User: The target is LexA repressor 2 from Xanthomonas campestris pv. campestris.

Target sequence: MGLTDTQQAILALIAERIETDGVPPSQTEIARAFGFKGVRAAQYHLEALEQAGAIRRVPGQARGIRLAGAAAHARAAPAEEPVRDDVLRLPVLGRVAAGLPIGADIGSDDFVVLDRVFFSPSPDYLLKVQGDSMRDEGIFNGDLIGVHRTRDARSGQIVVARIDEEITVKLLKIGKDRIRLLPRNPDYAPIEVLPDQDFAIEGLYCGLLRPNR

Starting minibinder: SSFSYEEFLERIRRFLAELRRAVERYPGSAELRRFLRRLERMYERAKAADTPAERQFYRIQFRHFRREYRLLLRALEQ

Here is the predicted structure of the unmutated complex.
């Protein structure tokens, strides 16, 4: 291994920031978090992590640090491309992968590059829609929906939610006595969130792409 | 297990105080400042909740928040 305790801690911070914020820390943020006097000390440690194969760095990007090797948890990341500030590179996920941390290098070979101006909030990934339970919202089987990763949602928003390991896209309704996930298709029944279920908001619907059919 | 919603709001208030102290202890951590803003926002929304379902929703949100915060603290203390 050959990593110092400090270097292991920096790697853990990078992994956690990607998981929680969807972006890696900058060199300045690393220096601040570890009490370094300047970014040169952070650069020294990042170079050691890169030489050890634990990270890769995308030249010219302030937040270009990526997890690699074992830290990427056996997912092979494609070669990183430069990302301009007004452009998003979004992995395309299925239901199973939708619960993974945004910043983890997901083993998806499918990416779409989009101008960020078309979405509000900015999506963190595109989810391939399976089924037609949201038909009356104009969301059809095979569509790609933009998803902003957040736990924070309000009644009336279309969410990506997890109930007991099942991922679903529904309208969140927080009523008087019940939390429900509502389909927008009368052929489907509402899902009630029961007190003993593991319920979480995984993200918010923030836009739609329909590939040419 | 069945503590009142007012007791729940008090738990968030105590957690806010703890998080403010953590921000002072790690003044270079932008992540802690983001967590503080998230919890402040959650607290205001939880105070405005007036149905049993809304209140249950914020209990769930706070549980997830605490789990995420513990992970952040472990990373900062290494």
């Amino acid at each position: 291994m050959g990593l110092t305790d400090t270097q292991q801690a920096i790697l853990a911070l990078i992994a956690e920031r990607i998981e929680t914020d969807g972006v890696p820390p900058s060199q300045t943020e690393i220096a601040r978090a570890f009490g370094f006097k300047g970014v040169r000390a952070a650069q020294y440690h990042l170079e050691a992590l890169e030489q050890a194969g634990a990270i890769r760095r995308v030249p010219g990007q302030a937040r270009g640090i990526r997890l690699a090797g074992a830290a990427a948890h056996a997912r092979a990341a494609p070669a990183e491309e430069p990302v301009r500030d007004d452009v998003l590179r979004l992995p395309v996920l299925g239901r199973v992968a939708a619960g993974l941390p945004i910043g983890a290098d997901i083993g998806s070979d499918d990416f779409v590059v989009l101008d960020r101006v078309f979405f509000s909030p900015s999506p963190d990934y595109l989810l391939k829609v399976q089924g037609d339970s949201m038909r009356d919202e104009g969301i059809f089987n095979g569509d790609l929906i933009g998803v902003h990763r957040t736990r924070d949602a309000r009644s009336g928003q279309i969410v990506v939610a997890r109930i007991d390991e099942e991922i679903t896209v529904k309208l969140l309704k927080i009523g008087k006595d019940r939390i429900r996930l509502l389909p927008r298709n009368p052929d489907y029944a509402p899902i009630e969130v029961l007190p003993d279920q593991d319920f979480a908001i995984e993200g918010l619907y923030c836009g739609l792409l329909r590939p040419n059919r | 297990s069945s503590f009142s919603y007012e007791e729940f709001l008090e738990r968030i208030r105590r957690f806010l105080a703890e998080l403010r102290r953590a921000v002072e202890r790690y003044p270079g951590s932008a992540e802690l400042r983001r967590f503080l803003r998230r919890l402040e926002r959650m607290y205001e929304r939880a105070k405005a909740a007036d149905t049993p379902a809304e209140r249950q929703f914020y209990r769930i949100q706070f549980r997830h928040f605490r789990r995420e915060y513990r992970l952040l603290l472990r990373a900062l203390e290494q």

Advisor: All structures and binding effects here are computed predictions, not measurements.

User: What does Gln61Ala/Leu71Ala do to the binder?

Advisor: In helix 3, Gln61 hydrogen-bonds to the backbone of target Arg151, while Leu71 has no lasting contact. Predicted binding is greatly reduced, with no reliable docking. Losing the hydrogen bond may matter, but neither substitution is tested alone.

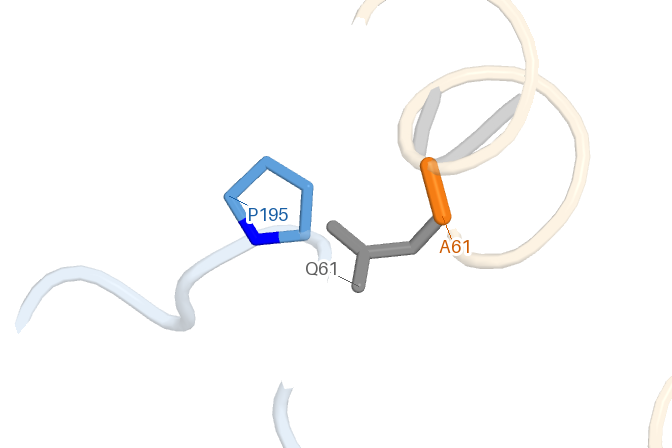
Gln61Ala with target Pro195, overlaying the old binder on the new pose: old side chain gray, new orange, target blue. Throughout, dashed lines are the polar contacts of just the one model drawn; only those that persist from model to model count as bonds in the text.

User: What about Gly28Tyr/Arg63His/Ala75Tyr?

Advisor: Loop residue Gly28 and helix 3's Ala75 lack stable contacts, and Arg63 grazes target Asp198 and Phe199. Predicted binding is essentially unchanged, so the start remains the baseline. Tyr28 rests against target Leu13 and Ala33, but the binder shifts and loses contacts with target Arg154, Ile174 and Gly175, perhaps cancelling the gain.

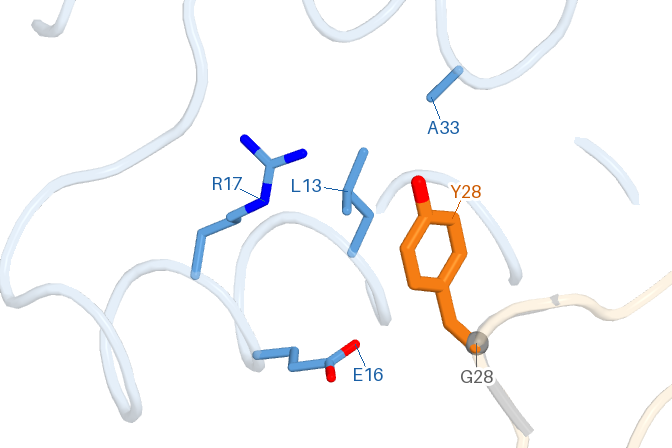
Gly28Tyr with target Leu13, Glu16, Arg17 and Ala33.

User: And Ala75Arg alone?

Advisor: Ala75, near the binder's C-terminus, has no regular partner. This design is expected to be a much weaker binder. Its placement becomes uncertain, and the contacts do not explain why.

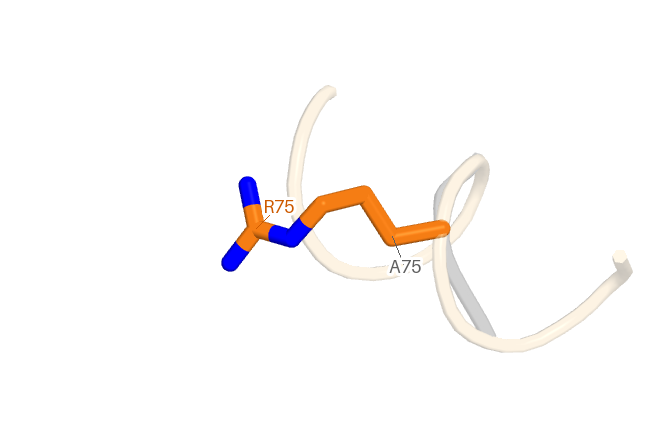
Ala75Arg, with no target residue near enough to draw.

User: How does Pro52His/Ala75His fare?

Advisor: Pro52 begins helix 3 and brushes target Lys176 and Asp177, while Ala75 is free of the target. Predicted binding falls sharply, leaving no dependable pose. Proline may help start the helix, though His75 could also be responsible.

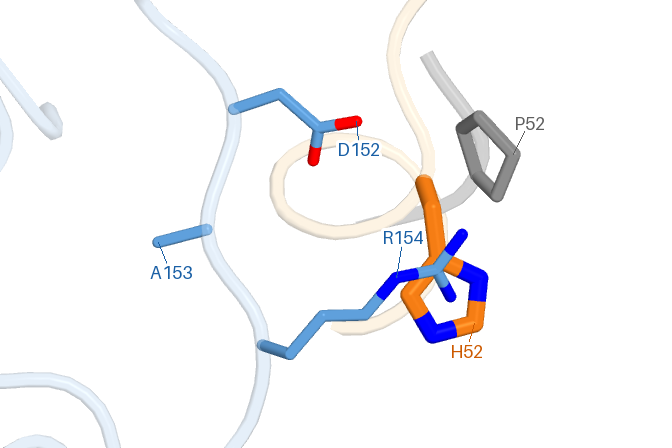
Pro52His with target Asp152, Ala153 and Arg154.

User: What happens with Arg41Lys/Ala53Leu/Gln78Val?

Advisor: Arg41 in helix 2 skims target Asp152, and terminal Gln78 has no stable partner. Ala53 in helix 3 shares a backbone hydrogen bond with target Lys176 and nestles against Asp177 and Arg178. Predicted binding is far lower, and docking is unresolved. Leucine may be too bulky for that close approach, although its effect is not isolated.

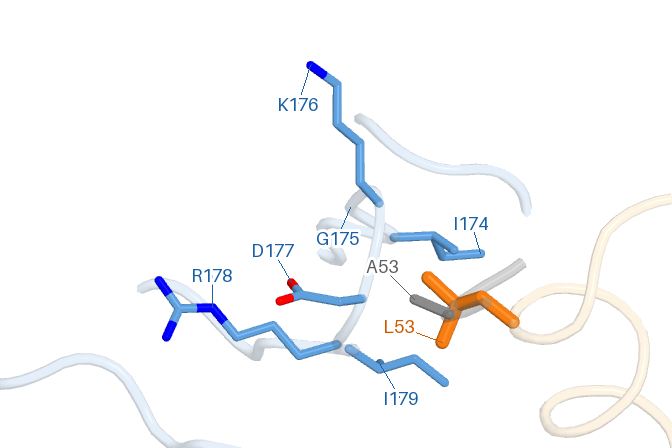
Ala53Leu with target Ile174 through Ile179.

User: And His64Gly/Glu68Asp?

Advisor: In helix 3, His64 hydrogen-bonds to the backbone of target Phe199 and touches Ala200, while Glu68 forms a salt bridge with target Arg151. Predicted binding is improved, making this the baseline. Asp68 keeps the bridge and adds contact with target Ile102, whereas Gly64 only grazes Arg151. Smaller side chains may let the helix settle closer, but neither earns the credit alone.

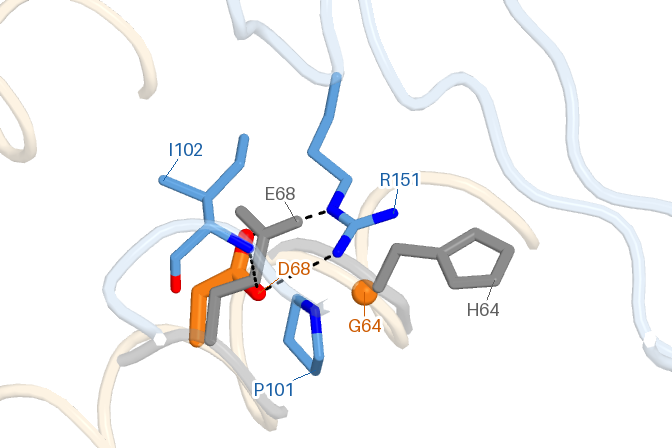
His64Gly/Glu68Asp with target Pro101, Ile102 and Arg151.

User: What does Arg37His/Thr51Gln do?

Advisor: Arg37 in helix 2 pairs with target Glu16 but lies near the like-charged Arg17. Loop residue Thr51 hydrogen-bonds to the backbone of target Gly175 and touches Lys176. Predicted binding stays about level, and the baseline stands. His37 hydrogen-bonds to target Arg17 and Asp21, while Gln51 loses the Gly175 bond, possibly an even trade.

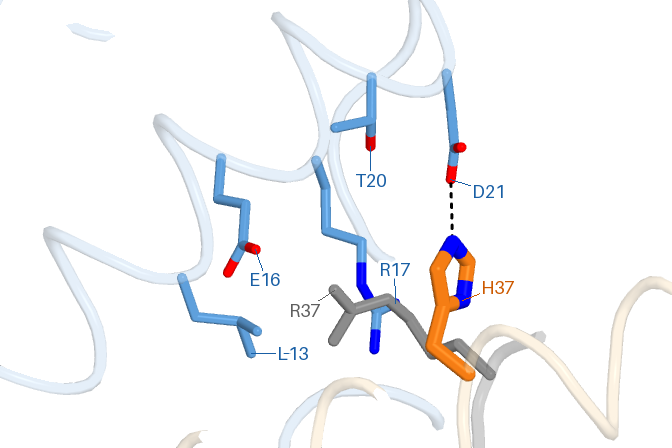
Arg37His with target Glu16, Arg17, Thr20 and Asp21.

User: How about Gln56Trp?

Advisor: Gln56 in helix 3 scarcely reaches target Pro195. The design is expected to be a stronger binder and becomes the baseline. Trp56 lies against target Ile179, Val193, Leu194 and Pro195, and binder Arg38 gains a salt bridge to target Asp124. The broad indole ring probably buries a hydrophobic patch that glutamine leaves uncovered.

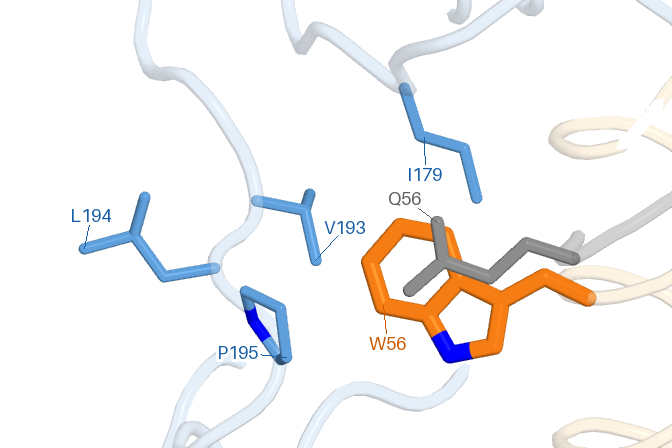
Gln56Trp with target Ile179, Val193, Leu194 and Pro195.

User: And Glu31Arg?

Advisor: Glu31 in helix 2 lightly touches target Gly103. Predicted binding hardly moves, so Glu31 stays. Arg31 hydrogen-bonds to the backbone of target Ile102, and binder Arg34 pairs with target Asp124. These polar gains may only repay the cost of displacing water.

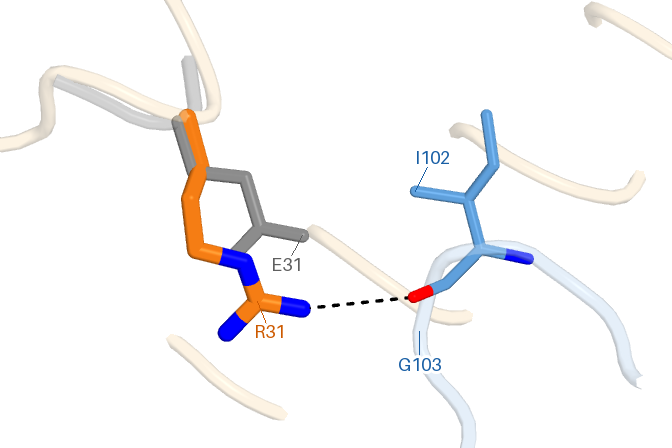
Glu31Arg with target Ile102 and Gly103.

User: What comes of Ala30Asn/Arg38Gln/Arg45Asn?

Advisor: All lie in helix 2. Ala30 brushes target Thr20, and Arg38 bonds with target Asp124 and the Arg149 backbone. Arg45 pairs with target Asp152 but presses against the positive Arg154.

Predicted binding is improved, and all three enter the baseline. Asn30 hydrogen-bonds to target Glu19, Gln38 keeps the backbone bond and touches target Thr150, and Asn45 hydrogen-bonds to Asp152. Binder Arg34 takes over the Asp124 bridge. Neutral amides may preserve bonding while easing repulsion, though their separate contributions are unknown.

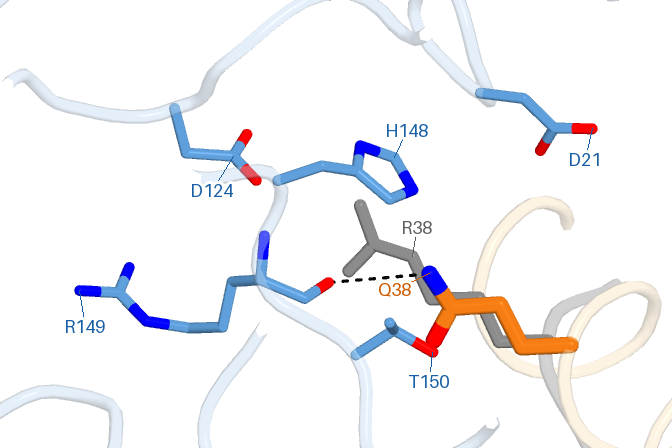
Arg38Gln with target Asp124, His148, Arg149 and Thr150.

User: What about Ala53His/Trp56Tyr/Ile60Leu?

Advisor: Along helix 3, Ala53 hugs the target's Lys176 loop, Trp56 covers the hydrophobic patch, and Ile60 meets target Phe199. A much weaker binder is expected. The pose moves: His53 still bonds to the Lys176 backbone, but Tyr56 lacks the contacts with target Val193, Leu194 and Pro195, and Leu60 only skims target Ile179 and Phe199. Poorer hydrophobic burial is a plausible joint cause.

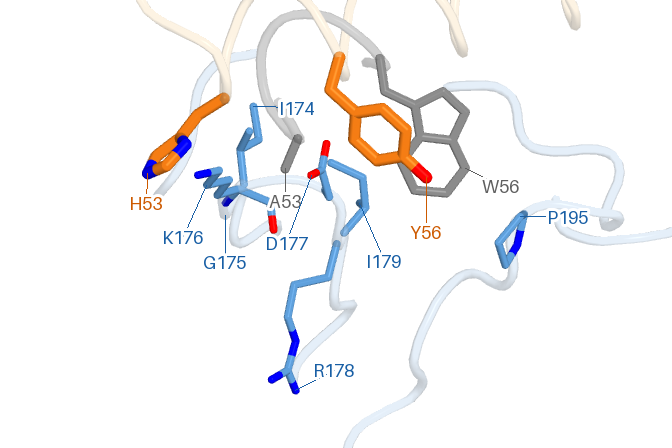
Ala53His/Trp56Tyr with target Ile174 through Ile179 and Pro195.

User: And Arg41Tyr/Gln61Asp?

Advisor: Arg41 grazes target Asp21 and Asp152. In this baseline, Gln61 touches target Ile201 and hydrogen-bonds to its backbone. Predicted binding drops steeply, with no trustworthy placement. Aspartate is shorter and lacks glutamine's hydrogen-bond donor. Alanine lacks it too, so both designs suggest that the amide matters, although each includes another substitution.

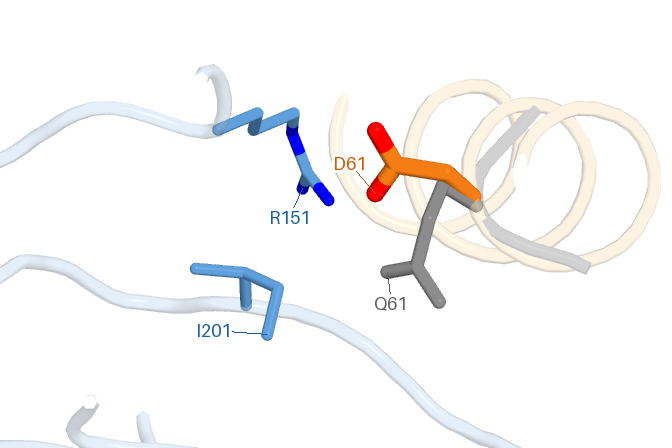
Gln61Asp with target Arg151 and Ile201.

User: How does Leu71Glu/Ala75Arg fare?

Advisor: Leu71 now rests on target Ile102, while Ala75 remains unengaged. Predicted binding is about the same, and neither substitution is kept. Glu71 loses that contact and Arg75 just reaches Ile102, suggesting that Leu71 is dispensable. Arg75's earlier predicted penalty seems to depend on the surrounding sequence.

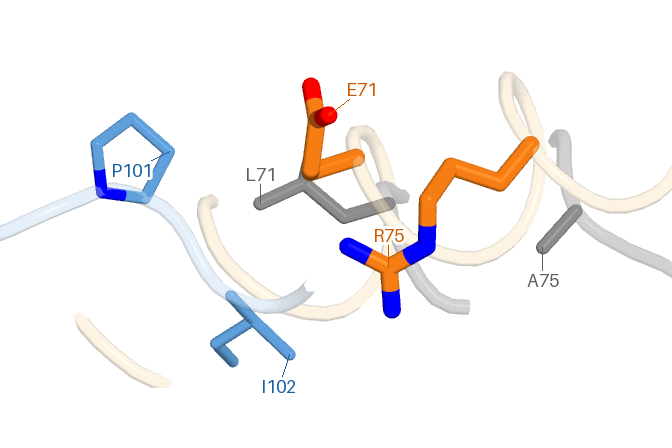
Leu71Glu/Ala75Arg with target Pro101 and Ile102.

User: What does Arg33His/Ile60Met do?

Advisor: Arg33 in helix 2 pairs with target Glu16 and touches Thr20, while Ile60 contacts target Phe199. Predicted binding is effectively unchanged, so the baseline holds. His33 disengages and Met60 only brushes Phe199, but binder Arg37 picks up the Glu16 bridge, which may compensate.

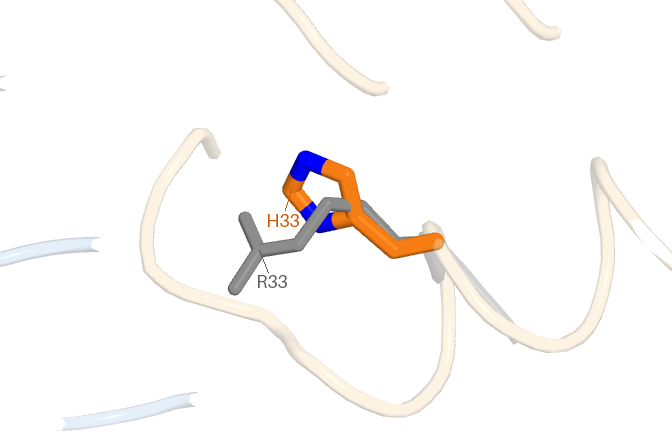
Arg33His, with no target residue within drawing range.

User: And Met42Lys/Phe57Tyr?

Advisor: Met42 in helix 2 touches target Asp152. Phe57 in helix 3 sits among target Ala153, Leu172, Ile174, Ile179, Phe199 and Ile201. Predicted binding is greatly reduced, and no convincing complex forms. Burying tyrosine's hydroxyl in that nonpolar pocket could be costly, but Lys42 may also contribute.

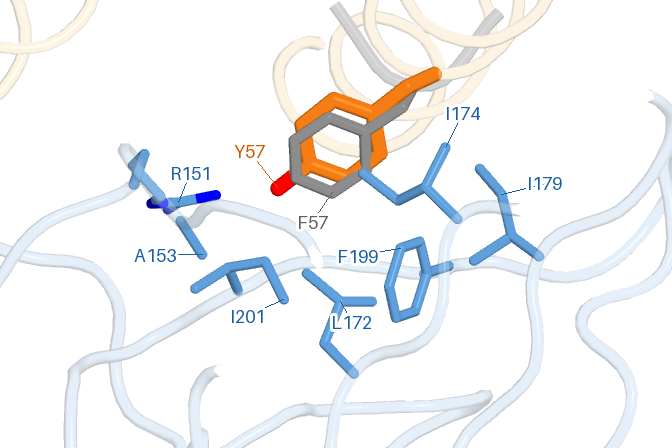
Phe57Tyr with target Ala153, Leu172, Ile174, Ile179, Phe199 and Ile201.

User: Which design is best overall?

Advisor: The baseline carrying Ala30Asn/Arg38Gln/Arg45Asn/Gln56Trp/His64Gly/Glu68Asp is expected to be a far stronger binder than the start, and its interface is modelled with confidence.

Final sequence: SSFSYEEFLERIRRFLAELRRAVERYPGSNELRRFLRQLERMYENAKAADTPAERWFYRIQFRGFRRDYRLLLRALEQ

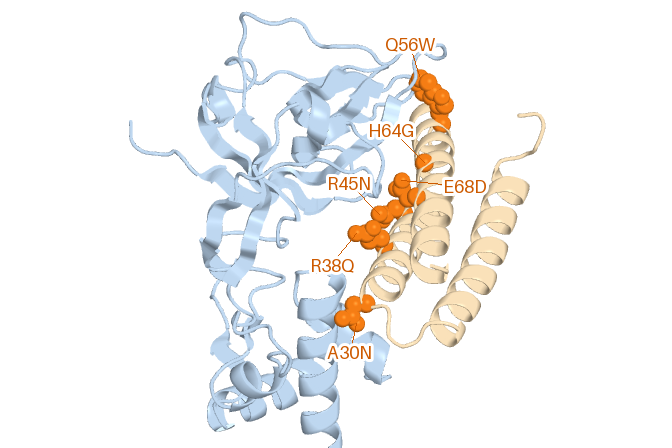
The final complex, with the target pale blue, the binder pale orange and substituted side chains as orange spheres.

User: What does this target want from a binder?

Advisor: The predictions favor two aromatic anchors on binder helix 3: Phe57 in the target's nonpolar pocket and Trp56 on the patch around target Val193. Beside them, they favor a small Ala53 against the target's Lys176 loop, Gln61's amide reaching the target backbone, and the compact Gly64 and Asp68 pair near target Arg151.

On helix 2, they favor polar side chains: amides at 30, 38 and 45, with arginines available for target Glu16 and Asp124. Extra contacts from binder positions 28 and 31 bring no clear predicted gain.

They suggest avoiding bulk at 53, a smaller side chain at 56, a hydroxyl at 57, loss of the amide at 61 and positive charge beside target Arg154, although most of these cautions rest on combined substitutions.